The surface this binder covers is a helical stretch of a transposase from Bacillales, where leucines, isoleucines and a tyrosine lie among charged residues and glutamines. The binder is a helical miniprotein of 93 residues.

Target sequence: MEFIKKGRKRILSFEQKCTIVKEVLEENRPKTDIATEHQIHVNSITNWIRIYKEKGVEGLRPFVKTPKVPRDQLRDELKRLQEIEKKYNEQLTEIEILKKFQAFLKEKENKRHTKR

Starting binder: SSVELARELRKEMREAKRSLKRLMKVMNKHPVNPEAMSKFLEKFLKEHPKFKKLMKEFKKNPSKKSLKKVKKQIEILMKIIDDFIKEIEKENQ

Folding the sequences together gives this model.
Amino acid sequence: MEFIKKGRKRILSFEQKCTIVKEVLEENRPKTDIATEHQIHVNSITNWIRIYKEKGVEGLRPFVKTPKVPRDQLRDELKRLQEIEKKYNEQLTEIEILKKFQAFLKEKENKRHTKR
Amino acid sequence: SSVELARELRKEMREAKRSLKRLMKVMNKHPVNPEAMSKFLEKFLKEHPKFKKLMKEFKKNPSKKSLKKVKKQIEILMKIIDDFIKEIEKENQ
Repeated sequence: MEFIKKGRKRILSFEQKCTIVKEVLEENRPKTDIATEHQIHVNSITNWIRIYKEKGVEGLRPFVKTPKVPRDQLRDELKRLQEIEKKYNEQLTEIEILKKFQAFLKEKENKRHTKR
Repeated sequence: SSVELARELRKEMREAKRSLKRLMKVMNKHPVNPEAMSKFLEKFLKEHPKFKKLMKEFKKNPSKKSLKKVKKQIEILMKIIDDFIKEIEKENQ
């Protein structure tokens, strides 16, 4: 069970988040000191650093929705799904498992007919 | 939401592809017992057509229900592959 009663998250500006991330990464300020100073949870700072490392400064910017057309997004994702499915099927073909399997089953079927 | 469902399925397919690649490597390194091969092939061929059908259905109609069905079938196939890998490795210790 997580601790959730430390109070509400403060809303910090984009510039404030960037400054905090810089203070941790470039100036080696302790996260706990920064959290106390801004009255925020240490976990928020940890999360911002993770986001910064994954997405850079733009990941810390407040959400500004510039949506792709929903049909285009689904089409792109279904295309990516089709691409990996194709690779999977190619691996099956390239692994002579299917060829050995077909020959093996045919040989086993012949044995059953003669061994009766 | 359909976008997220397709992303989740693509992630699952990536894991299935990795499992198949591991099987390729193991089969290239070790002789495979013919009886073990026969058991694997019987299980795999029983389940693989179901995966093809469910994948086609998901592409026609992406939904939580169709995702759950195809994802479950992929997991069945991966378990069959993984069990076969373990059997080959154990036999060649």

All structures and binding effects here are model predictions, and experiments might show something different. Each mutant is made from the running best and compared with it, and mutations always refer to the binder. At the outset, the binder has no reliably predicted position on the target.

H48Y/F51I, which changes two residues in the binder's second helix, underperforms in silico. Neither the starting design nor the mutant docks convincingly, so there are no contacts to explain the result.

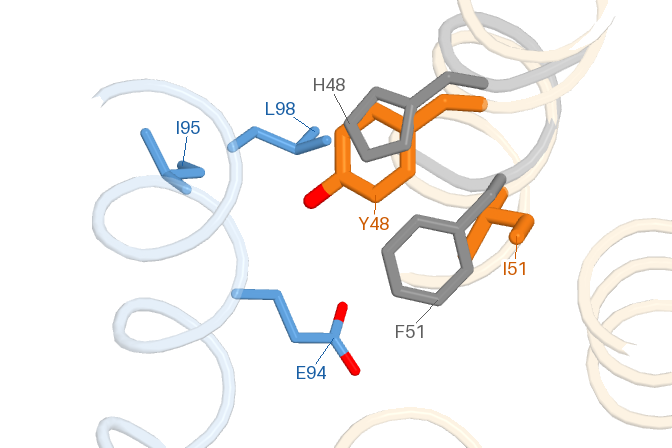
H48Y/F51I near target E94, I95 and L98, with the old binder overlaid on the new pose, old side chains in gray, new ones in orange and target residues in blue. These views use one predicted model apiece and draw its polar contacts as dashes; a bond that most other predictions lack is treated as absent in the text.

R10D reverses a charge in the first helix and leaves predicted affinity about the same. The binder's placement remains uncertain, so this says little about which charge the position prefers.

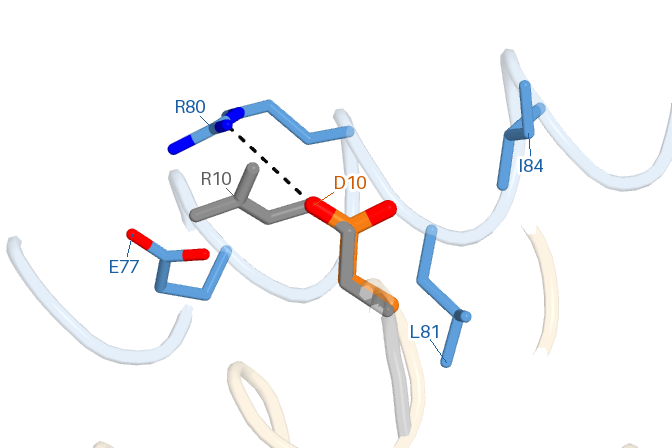
R10D with target E77, R80, L81 and I84, the old binder overlaid on the new pose.

H48N/K59Y is predicted to stabilize the complex, and a defined interface appears. Binder Y59 rests against target L78, L81 and Q82, and hydrogen bonds to E85 and the backbone of Q82. Tyrosine suits such a mixed patch, offering a ring for the leucines and a hydroxyl for polar partners. Binder N48 only grazes target Y88 and L92. The contacts point toward Y59, although the two mutations arrive together. Both are kept in the new running best.

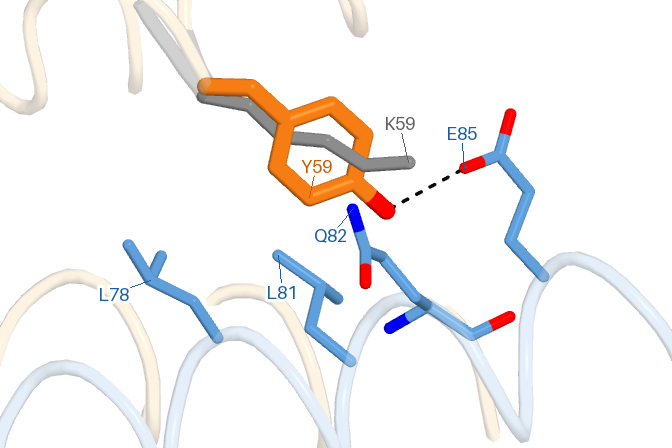
K59Y with target L78, L81, Q82 and E85, the old binder overlaid on the new pose.

With R14S/L41A, predicted affinity hardly moves. Binder R14 lies against target I84 and binder L41 against target K99, and their shorter replacements just brush the same partners. Neither contact seems to bear much weight here, and the pair is not kept.

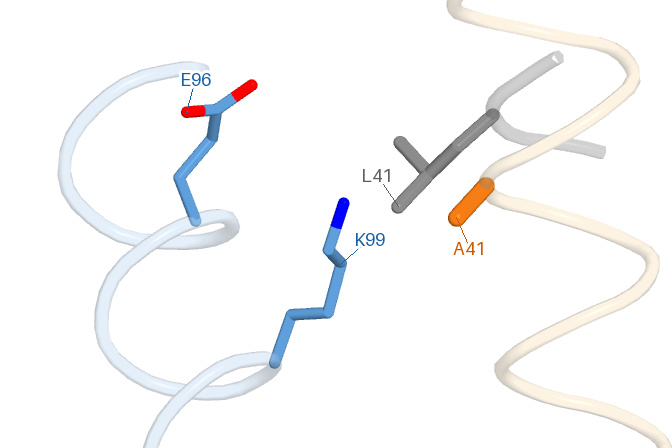
L41A with target E96 and K99.

L20Q comes out about even in silico. The binder's leucine sits among target Y88, Q91, L92 and I95. Glutamine keeps all but L92 and hydrogen bonds to Q91 and the backbone of Y88. Elsewhere, the backbone of binder K17 bonds to target Q91, and binder M24 reaches target L98. These additions may offset the loss of a nonpolar side chain. The running best retains L20.

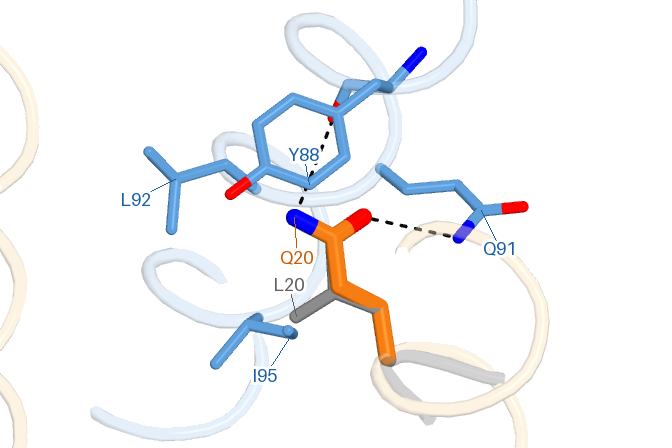
L20Q with target Y88, Q91, L92 and I95, the old binder overlaid on the new pose.

A6V/L20E is a large predicted loss, and the binder no longer docks reliably. Binder A6 had only skimmed target E77 and L78, while L20 occupied a largely nonpolar patch. Putting a charge there could be costly, given that neutral glutamine is tolerated, but the bulkier valine may share the blame.

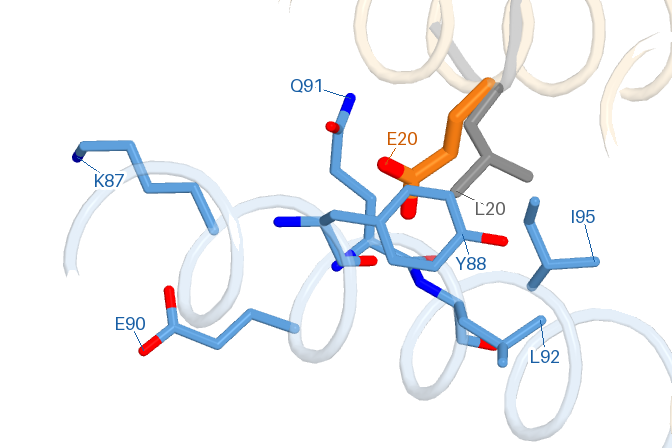
L20E with target K87, Y88, E90, Q91, L92 and I95, the mutant overlaid on the earlier pose.

Y59I is expected to reduce affinity, and it leaves the pose uncertain. Isoleucine is hydrophobic, but it lacks tyrosine's reach and cannot reproduce its hydrogen bonds to target Q82 and E85. This single change supports a real role for Y59 in the earlier gain.

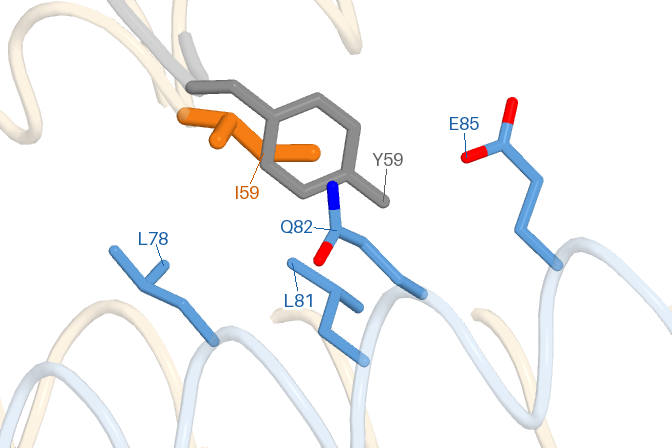
Y59I with target L78, L81, Q82 and E85.

Predicted affinity is lower for K17G. The binder's lysine lies along target I84, K87 and Q91, and with glycine there is no dependable pose. Glycine removes that contact surface and tends to loosen helices, and either effect could matter.

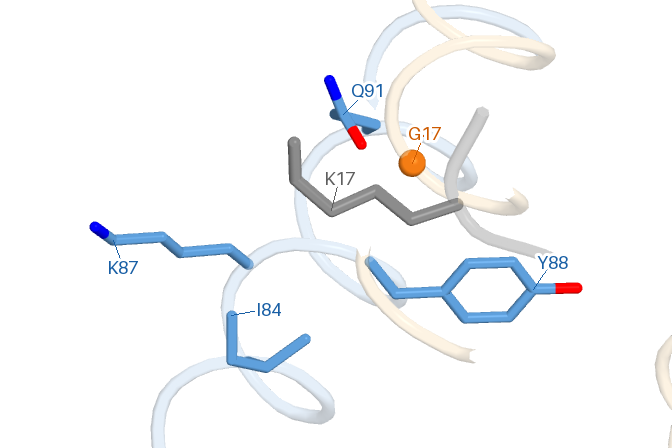
K17G with target I84, K87, Y88 and Q91.

L20A is predicted to destabilize the complex severely. The leucine's contacts with target Y88, Q91, L92 and I95 give way to an unsettled pose. In this version of the binder, a methyl group is apparently too little to hold that patch.

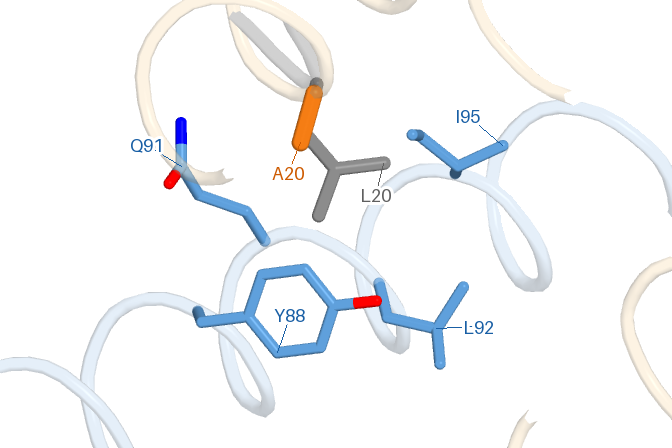
L20A with target Y88, Q91, L92 and I95, the mutant overlaid on the earlier pose.

V3E brings a predicted loss. The valine, near the start of the binder, leans on target Q73 and L74, whereas the mutant cannot be placed with confidence. Glutamate is a poor partner for leucine and might also be repelled by the target's nearby E77.

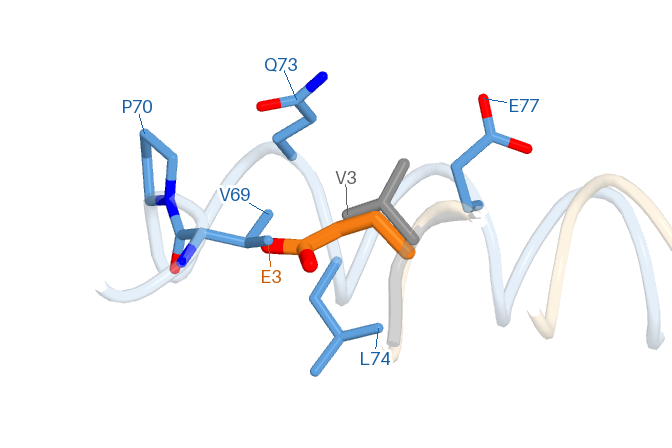
V3E with target V69, P70, Q73, L74 and E77, the mutant overlaid on the earlier pose.

Y59Q/P62H underperforms in silico and loses the defined pose. Glutamine can hydrogen bond but has no ring to lay against target L78 and L81. Histidine replaces a binder loop proline that lightly touches target L78. Their separate effects are unknown.

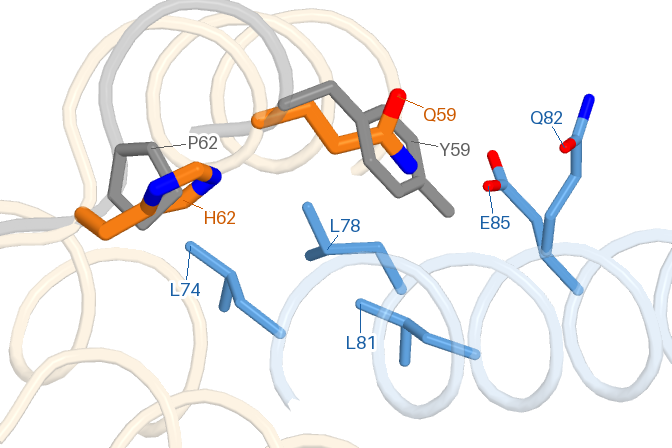
Y59Q/P62H with target L74, L78, L81, Q82 and E85.

V32P is expected to enhance affinity. The valine, in the loop after the binder's first helix, has no lasting contact with the target, while the proline's backbone hydrogen bonds to target Q102. Proline may stiffen the loop in a useful shape. That comes despite binder L20 and L23 losing touch with target I95, and binder M24 with target E94. P32 joins the running best.

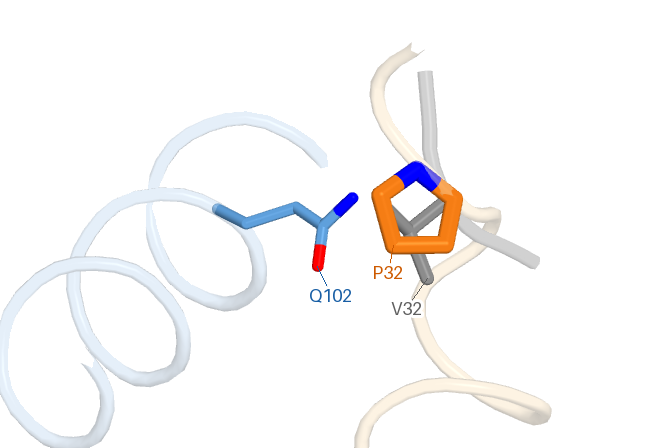
V32P with target Q102.

K17L is a predicted gain. Leucine keeps the lysine's contacts with target K87 and Q91, though not I84. Binder L20 regains target I95, and binder K21 now meets target Q91. Leucine supports a helix and removes a positive charge beside target K87, which plausibly helps this region settle. It is carried forward.

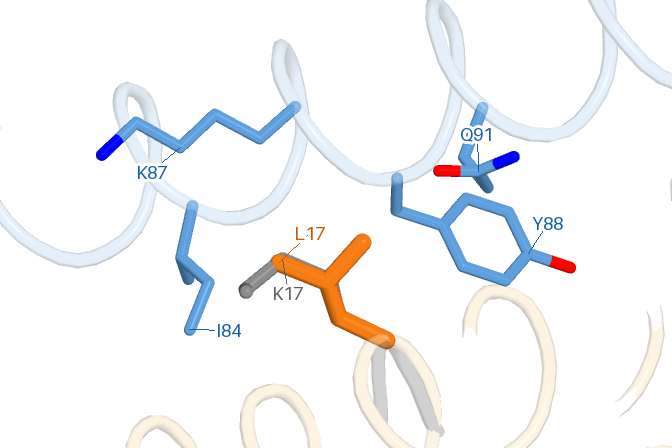
K17L with target I84, K87, Y88 and Q91.

L20A/L41M outperforms the running best in silico and takes its place. Binder A20 still touches target Y88 and Q91 but gives up I95, and binder M41 keeps target K99 but gives up E96. Further along the first helix, binder L23 picks up target I95, N28 reaches target L98, and the backbone of M27 bonds to target Q102. Meanwhile binder M13, R14 and F44 lose target L81, I84 and Y88, respectively.

L20A alone was a heavy predicted loss earlier, so context matters. With P32, L17 and M41 present, the smaller residue may let the helix seat differently, though neither mutation in this pair can be credited on its own.

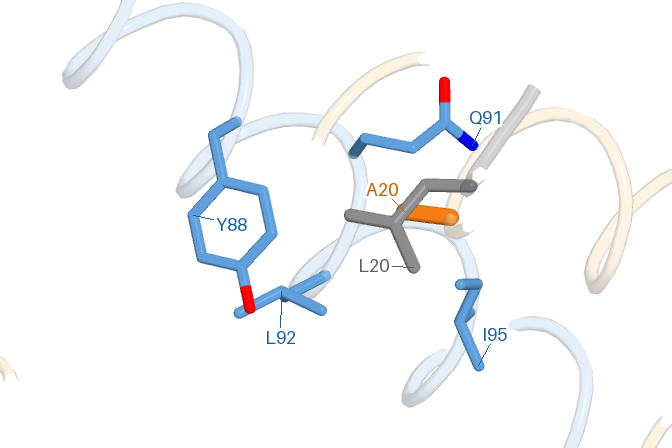
L20A with target Y88, Q91, L92 and I95.

For A20N/F58I, predicted affinity is much lower and the docking becomes unreliable. Asparagine puts a polar group, with little liking for helices, where alanine meets target Y88 and Q91. Isoleucine removes the binder ring that covers target L81. Either could be responsible.

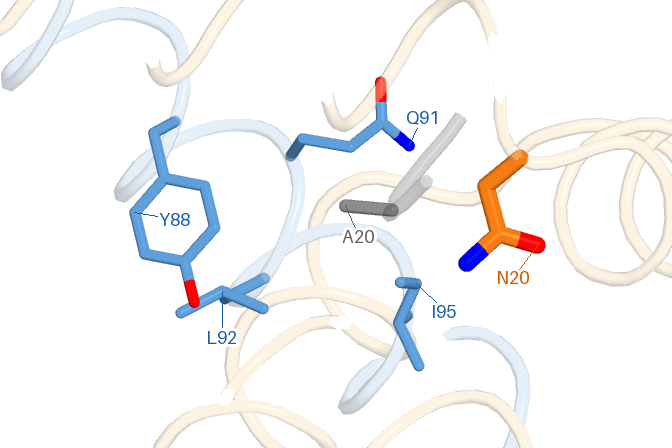
A20N with target Y88, Q91, L92 and I95, the mutant overlaid on the earlier pose.

M13L is expected to reduce affinity sharply. Leucine touches the same target residues as methionine: I84, E85 and Y88. Binder L17 gains target Y88, while binder A20 loses it and P62 loses target L78. These shifts hardly explain so large a drop, although a branched side chain may fit less well than flexible methionine.

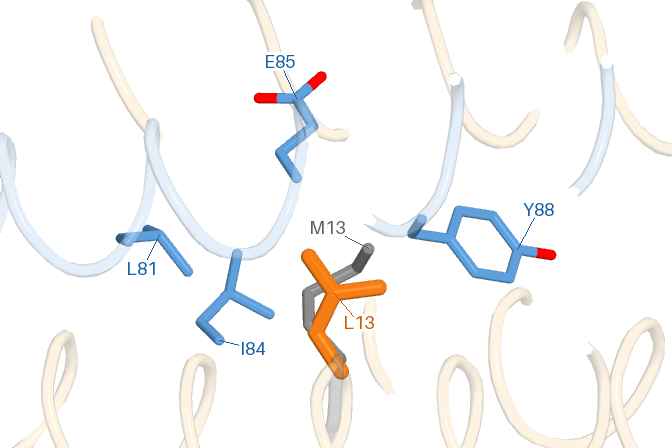
M13L with target L81, I84, E85 and Y88.

Y59R produces a large predicted loss. Tyrosine at this stage contacts target L81 and Q82 and hydrogen bonds to E85. Arginine could in principle pair with that glutamate, yet no trustworthy pose emerges. Together with the isoleucine and glutamine mutants, this suggests the site wants a ring and a polar tip in one side chain.

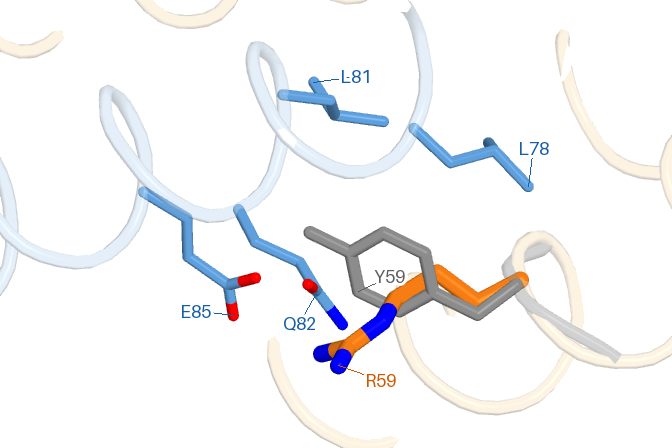
Y59R with target L78, L81, Q82 and E85, the mutant overlaid on the earlier pose.

P62V falls far behind in silico. The proline rests on target L78, and with valine the binder's position becomes uncertain. Since valine is also small and nonpolar, proline's hold on the loop's shape is probably what is missing.

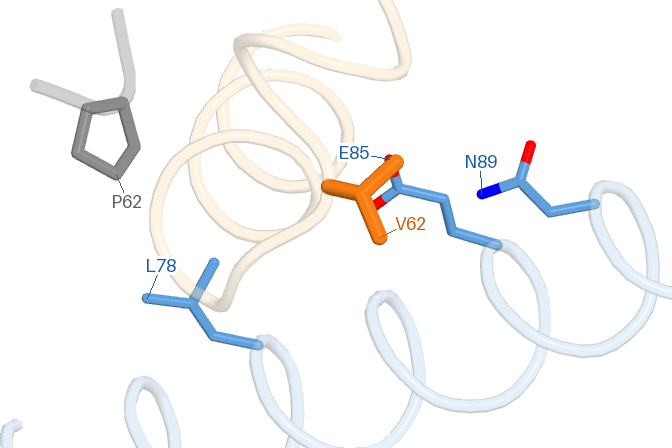
P62V with target L78, E85 and N89, the mutant overlaid on the earlier pose.

A20W is predicted to destabilize the complex greatly. Tryptophan touches more of the target than alanine does, adding L92 and I95 to Y88 and Q91. However, binder K21 loses target Q91, L23 loses target I95, and M27 loses its bond to target Q102. Binder R10 also comes close to the like-charged target R80. Binder R14 and P32 regain target I84 and Q102, evidently without compensating. The big ring may wedge the helix out of its preferred position.

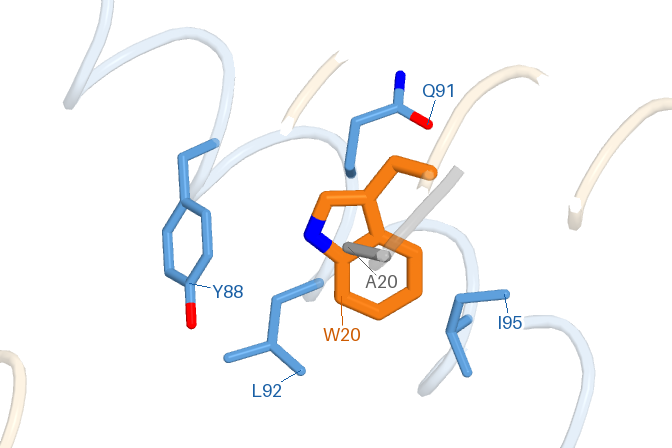
A20W with target Y88, Q91, L92 and I95.

The best design overall carries K17L/L20A/V32P/L41M/H48N/K59Y. It far outperforms the start in silico and has a confidently predicted interface.

Final binder: SSVELARELRKEMREALRSAKRLMKVMNKHPPNPEAMSKFMEKFLKENPKFKKLMKEFYKNPSKKSLKKVKKQIEILMKIIDDFIKEIEKENQ

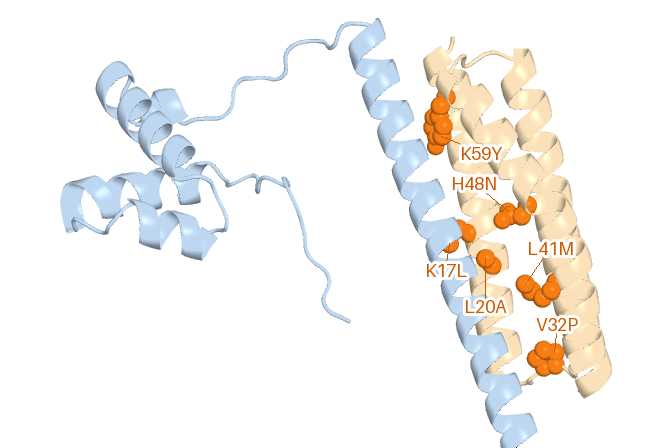
The final complex, with the target in pale blue, the binder in pale orange and side chains that differ from the start as orange spheres.

Against this target, the predictions favor two binder helices covering the nonpolar stripe from L74 to L98. Near one end, they favor nonpolar V3 against target L74, a loop proline at 62 against target L78, and tyrosine at 59 to cover target L81 while bonding to E85. In the middle, binder M13 fits against target I84 and Y88, and L17 lies beside target K87 and Q91. Toward the other end, binder L23, M24 and M27 cover target I95 and L98, and proline is favored in the loop at 32. Binder R7 and R10 form salt bridges with target E77, though their value is untested in a docked design.

Binder position 20 depends on its surroundings: leucine or glutamine serves in the earlier design, and alanine serves alongside L17, P32 and M41. The predictions argue against tryptophan there, and less clearly against glutamate or asparagine. They also disfavor glutamate at 3, glycine at 17, and the tested replacements for M13, Y59 and P62, even those that look chemically mild.